# Reading a minibinder interface on a bacterial sliding clamp protein

The starting design is a helical minibinder of 66 residues, and the prediction cannot settle where it sits on its target, a bacterial DNA polymerase III beta sliding clamp central domain-containing protein.

Target sequence: MYEIKKAESGEKDFGKALFVCKAILADSIRPFTRVVHVEHIKSGSRLVCTDGHRLHVAEIALKIESGDYEPVVTKGSIILRGPVDGAAFPNWKRIVPQTATEKGIVSLGGSDLGKNEHTCEKMSLAFFSIMGKTGEPVNLRFLDDLPKQDLKVFVQEKRHRALLFRPAGEDEGIYAVIMPIAA

Starting binder: MSEVDKLYEGLGGDDFKLSKKQKKAIKKRFGYSSKQVDSMEKNIRKKGKKLKITKEDIENILKKLE

The two are predicted to dock like this:
Amino acid sequence: MYEIKKAESGEKDFGKALFVCKAILADSIRPFTRVVHVEHIKSGSRLVCTDGHRLHVAEIALKIESGDYEPVVTKGSIILRGPVDGAAFPNWKRIVPQTATEKGIVSLGGSDLGKNEHTCEKMSLAFFSIMGKTGEPVNLRFLDDLPKQDLKVFVQEKRHRALLFRPAGEDEGIYAVIMPIAA
Amino acid sequence: MSEVDKLYEGLGGDDFKLSKKQKKAIKKRFGYSSKQVDSMEKNIRKKGKKLKITKEDIENILKKLE
Repeated sequence: MYEIKKAESGEKDFGKALFVCKAILADSIRPFTRVVHVEHIKSGSRLVCTDGHRLHVAEIALKIESGDYEPVVTKGSIILRGPVDGAAFPNWKRIVPQTATEKGIVSLGGSDLGKNEHTCEKMSLAFFSIMGKTGEPVNLRFLDDLPKQDLKVFVQEKRHRALLFRPAGEDEGIYAVIMPIAA
Repeated sequence: MSEVDKLYEGLGGDDFKLSKKQKKAIKKRFGYSSKQVDSMEKNIRKKGKKLKITKEDIENILKKLE
């Protein structure tokens, strides 16, 4: 069992772990959508979540044994209980586009986002910007779960046309893959 | 003047308006309500130029909505 605390000075782990956990589908009957998949790496740990429609990945400094964990997200911490068996986490690296074309930068932060506004009102500019740049419509809820910053958007030029989002600025070891709405 | 040209020239003013057919496409194919689509239209109209939405972006949007 591991704990990722919000209050730890100099650590960005909580914000990254929270971003990853936003891809969880807690009410699903599919066990892999309810876990955080952890891979040990030299610099710490890689956290991965997917609900089958989007995939969130982050590298954090905390060293966690490789495995699948049941998360508990609180205001002040993320608790990873486990590891657990039977999640059957997919081969997520095959989902990440190996070759994708950069289509531009989308801004997910800024003054046009209201605290009390619905997701549609908050994310409408990102939705149209992404559709204009990539040709692909994206669920506004998935956009609302992305980091509130400038992101590079890439499109896989294959039949699935997966979208890859990475920070436009300094590489913080985070990214997301989103399958566009089938139209 | 093409529909793309009209929409692009309407950014930053009051003249960016999606057609009834385009709004219906967003509602039906992407699962949004009329109120949500009207809010989307308003936001892109008011802020799209500041966020550097290009004429090519609009062309691609309209092509997707066909």

Every structure here, and every gain, loss or lack of change, is estimated by computation rather than measured. Each variant is built on and compared with the parent, the best design so far. Mutations are always in the binder, and residues numbered above 100 belong to the target.

## 1. What does N43L+K47S+K64L do?

Predicted binding is weaker. The mutations remove an amide and a positive charge from helix 3, and another positive charge from helix 4. Neither parent nor variant has a reliable placement, so contacts cannot explain the decline. The starting design remains the parent.

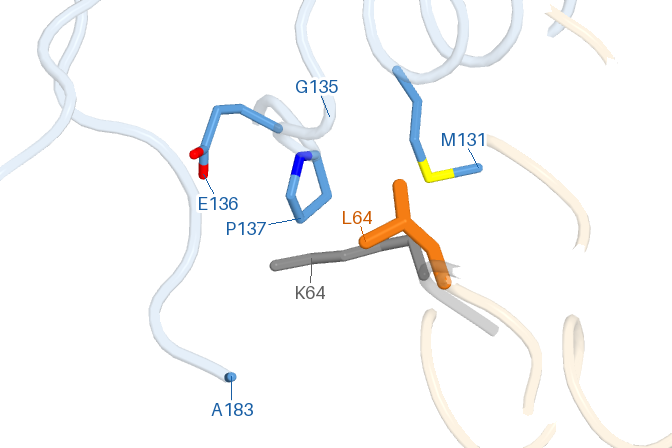
K64L near target M131, G135, E136 and P137, with the old side chain in gray, the new one in orange and target residues in blue. In every panel, a dashed line is a polar contact in that particular model; some don't hold up in repeat predictions, and the text doesn't count them.

## 2. How does Q36W+G48L+D57N fare?

This combination is predicted to impair binding and is dropped. It adds hydrophobic bulk twice in helix 3 and neutralizes an acid in helix 4. The binder's position stays uncertain, leaving no contacts to interpret.

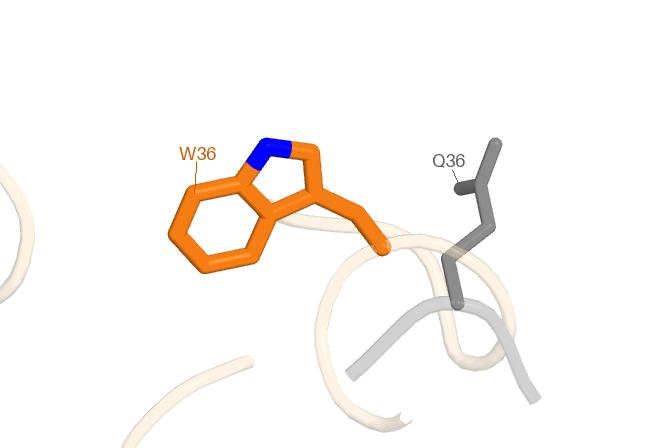
Q36W, with the old binder laid onto the new pose and no target residue near enough to draw.

## 3. What happens with K64R?

Predicted binding is much stronger, and this variant becomes the parent. The binder now takes up a well-defined position. From helix 4, R64 rests against target M131, G135 and P137 and hydrogen bonds to the G135 backbone. Lysine carries the same charge, so the benefit probably comes from arginine's broad, flat guanidinium group, which can both pack and donate hydrogen bonds.

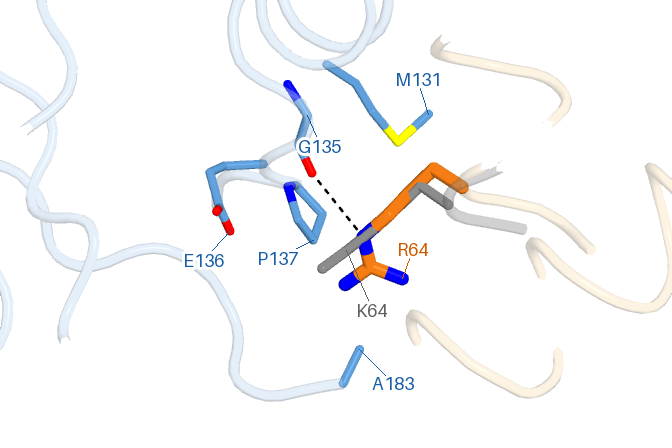
K64R beside target M131, G135, E136 and P137.

## 4. What comes of N43S+K47R+N60Q?

The modelled interface deteriorates sharply, so the parent stays. In helix 3, N43 hydrogen bonds to target S124 and the E121 backbone, whereas the shorter serine only grazes the surface. R47 keeps the lysine's contact with target L125 and adds a salt bridge to E117. In helix 4, Q60 preserves the hydrogen bond to the target G132 backbone.

The binder also shifts, and its F30 leaves target A183. Losing the N43 bonds is a plausible cause, though no mutation is isolated.

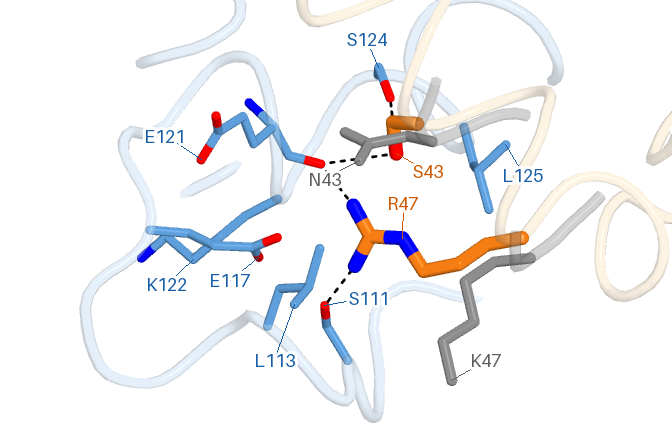
K47R and N43S near target E117, E121, S124 and L125.

## 5. What is the effect of I26V+I53V+D57T?

These mutations are predicted to be very harmful and are discarded. In the parent, I26 in helix 2 lies against target F128, I53 in a loop brushes K133, and D57 in helix 4 contacts G132 and forms a salt bridge with K133. The variant has no dependable placement. Shortening two hydrophobic side chains while removing a charge pair may leave too little to hold it.

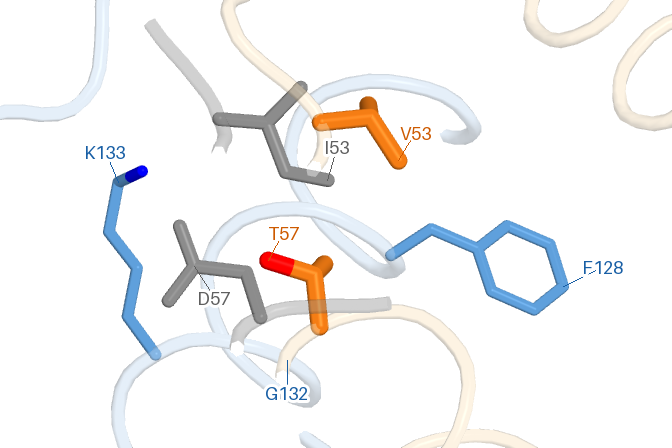
D57T and I53V with target F128, G132 and K133.

## 6. How does the design respond to L51N?

Predicted binding is far weaker, and the parent is kept. L51 in helix 3 sits against target L125, but with asparagine there the model can no longer place the binder with confidence. A polar amide is probably a poor partner for that hydrophobic side chain.

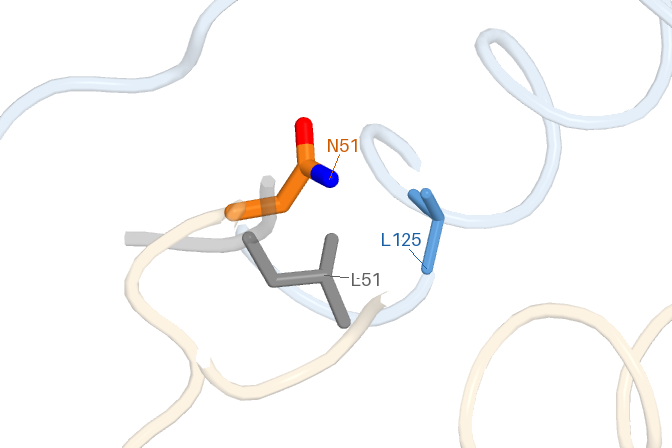
L51N next to target L125.

## 7. What does K50Y+I53L bring?

The pair is predicted to boost binding and is carried forward. Position 50 in helix 3 has no lasting target contact as either lysine or tyrosine. In the following loop, I53 only skims target K133, while L53 packs against S129. Binder Y32 also gains a hydrogen bond to the target V138 backbone. Leucine's different branching may fit better, but the two mutations are not tested apart.

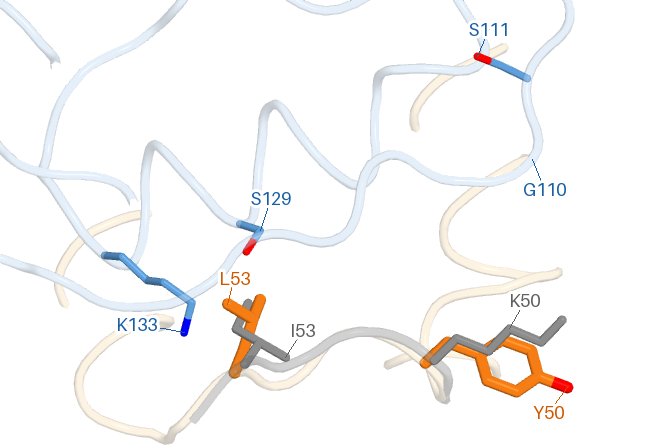
K50Y and I53L with target G110, S111, S129 and K133.

## 8. What follows from M40L?

This mutation is predicted to diminish binding greatly and is not adopted. M40 in helix 3 nestles among target S124, F127, F128 and L140, while the leucine variant has no convincing placement. In this parent, the largely hydrophobic patch may depend on methionine's reach and flexibility.

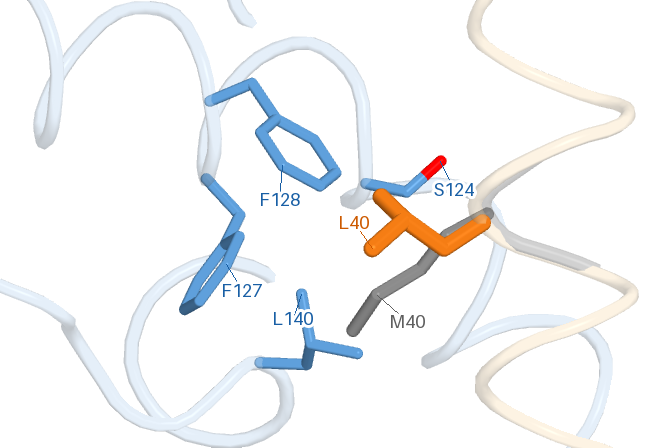
M40L among target S124, F127, F128 and L140, with the variant laid onto the parent's pose.

## 9. What about Q36E+M40L+D57H?

The modelled interface improves, giving a new parent. In helix 3, Q36 has no persistent contact, but E36 forms a salt bridge with target R141 and packs against L140. L40 keeps methionine's contacts with target S124, F127 and F128, though not L140. In helix 4, H57 trades the salt bridge with target K133 for packing and stays against G132.

Binder L53 gains target F128 as I26 loses it, and binder Y32 gives up its contact with I181 and a hydrogen bond to the L140 backbone. Since M40L alone is predicted to be harmful, its companions evidently compensate, perhaps because E36 covers target L140.

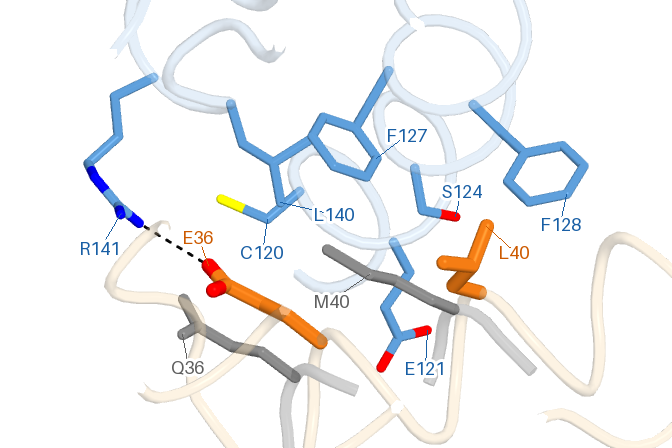
M40L and Q36E with target S124, F127, F128, L140 and R141.

## 10. How does L11M turn out?

Predicted binding is much weaker, so leucine stays. From its loop, L11 makes only glancing contact with target F128. Methionine packs against that ring, while binder N43 loses its hydrogen bond to the target E121 backbone. These small differences do not explain so large a decline.

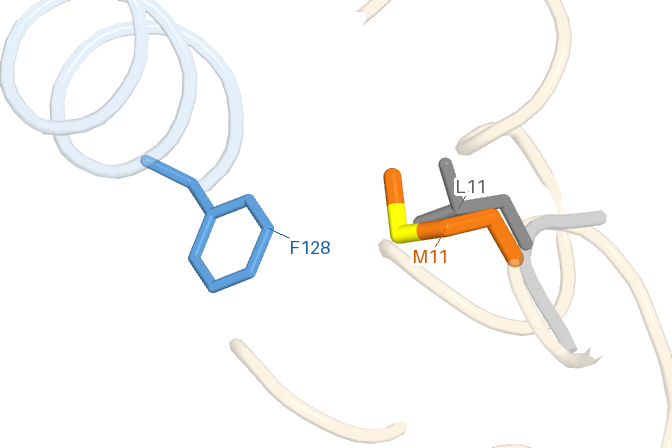
L11M beside target F128.

## 11. What does F30L do?

It is predicted to impair binding and is set aside. In the loop after helix 2, F30 spans target F127, M131, P137 and I181. Leucine reaches only F127 and P137, and binder Y32 loses its hydrogen bond to the target V138 backbone. In this parent, the smaller side chain seems to leave the hydrophobic patch underfilled.

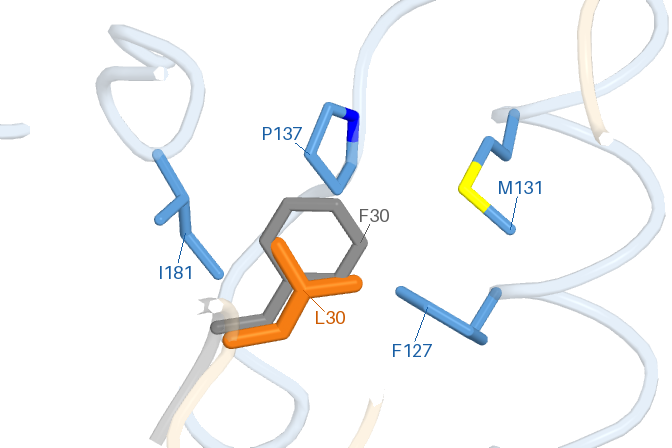
F30L with target F127, M131, P137 and I181.

## 12. What happens with R64Y?

The modelled interface deteriorates markedly, and arginine is retained. In this parent, R64 in helix 4 also forms a salt bridge with target E136. Tyrosine keeps the packing against M131 and P137 and the bond to the G135 backbone, but offers E136 only a hydrogen bond. Binder L65 loses target M131, while binder E36 gains C120. Taken with K64R, this suggests that the site favors positive charge and a flat, hydrogen-bonding group together.

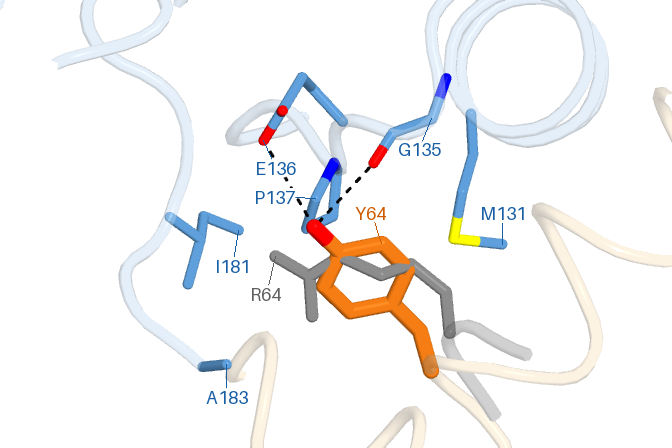
R64Y near target M131, G135, E136 and P137.

## 13. How does F30Y fare?

The mutation is predicted to be very harmful, and the parent stands. Tyrosine at this loop position touches the same target residues as phenylalanine: F127, M131, P137 and I181. The binder's L51 backbone gains a hydrogen bond to target K133, but its Y32 loses the bond to V138 and its E36 leaves L140. The added hydroxyl may be costly to bury in such nonpolar surroundings.

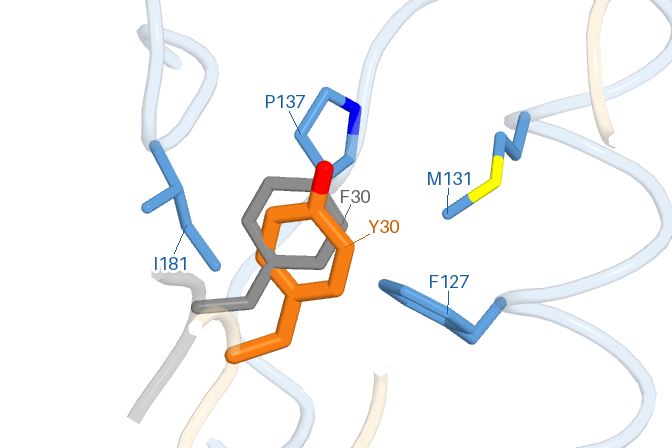
F30Y against target F127, M131, P137 and I181.

## 14. What comes of I26L+F30L+Y32F?

Predicted binding is stronger, and this variant becomes the parent. In helix 2, L26 reaches target F127, where I26 has no stable contact. In the next loop, L30 keeps target F127, P137 and I181 but releases M131. F32 retains tyrosine's packing against F127 and L140, without the hydrogen bond to V138.

Elsewhere, binder L11 settles against target F128, K42 forms a salt bridge with E117, and S39 replaces N43 in bonding to the E121 backbone. F30L alone is predicted to impair binding, so its neighbors probably compensate by repacking around target F127.

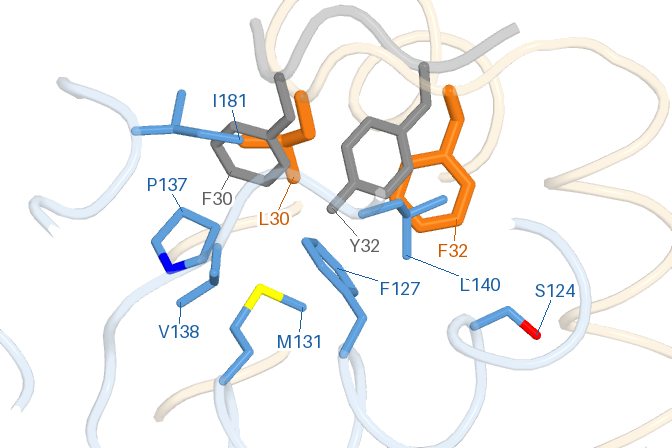
F30L and Y32F with target F127, M131, P137, V138, L140 and I181.

## 15. What is the effect of N43G+I44W+L51Y?

These helix 3 mutations are predicted to diminish binding severely and are dropped. Glycine gives up N43's hydrogen bond to target S124 and its packing against L113, and hardly reaches L125. W44 adds target L125 to isoleucine's contact with F128. Y51 keeps L125, adds S129 and hydrogen bonds to the S107 backbone.

Meanwhile, binder L11 leaves target F128, and binder S39 loses its bonds to E117 and E121. Glycine may loosen the helix and the larger rings may crowd the interface, but their effects cannot be separated.

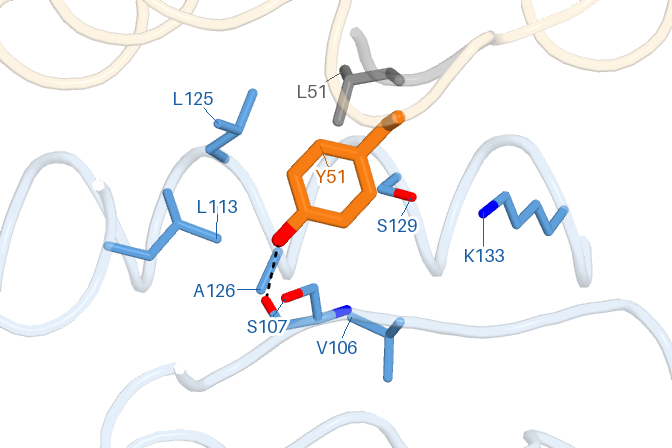
L51Y near target S107, L125 and S129.

## What the target favors

The best design is variant 14, with a confidently modelled interface and far stronger predicted binding than the start. It carries I26L+F30L+Y32F+Q36E+M40L+K50Y+I53L+D57H+K64R.

Final binder: MSEVDKLYEGLGGDDFKLSKKQKKALKKRLGFSSKEVDSLEKNIRKKGKYLKLTKEHIENILKRLE

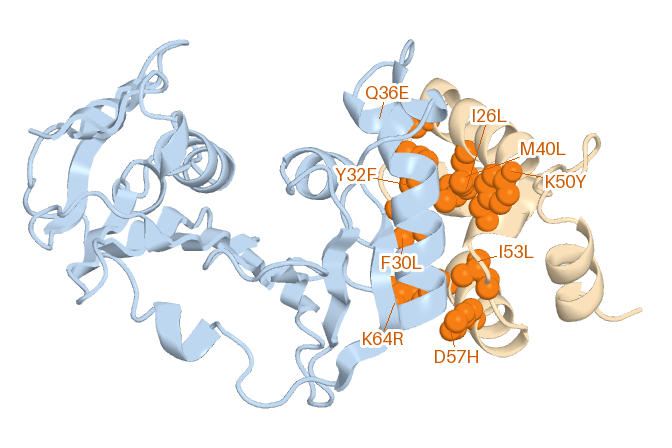
The final complex, with the target in pale blue, the binder in pale orange and side chains that differ from the start as orange spheres.

The predictions favor hydrophobic cover over target L125, F127, F128 and M131. Binder L26, L30 and F32 gather around F127, while L11, L40, I44, L53 and I61 meet F128. Binder L51 covers L125, and I61 and L65 cover M131.

Around this core, they favor well-placed polar groups. The clearest case is arginine at binder position 64, facing the target's G135 backbone and E136. The final model also pairs binder E36 with target R141, K42 with E117, K47 with D112, N43 with S124 and N60 with the G132 backbone, though none of these is tested alone.

The predictions argue against asparagine at binder position 51, tyrosine at 30 or 64, and methionine at 11. Both variants that shorten N43 also have much weaker predicted binding, although each carries other mutations. Leucine at 30 or 40 is favored only alongside accompanying changes, so each is best judged together with the rest of the interface.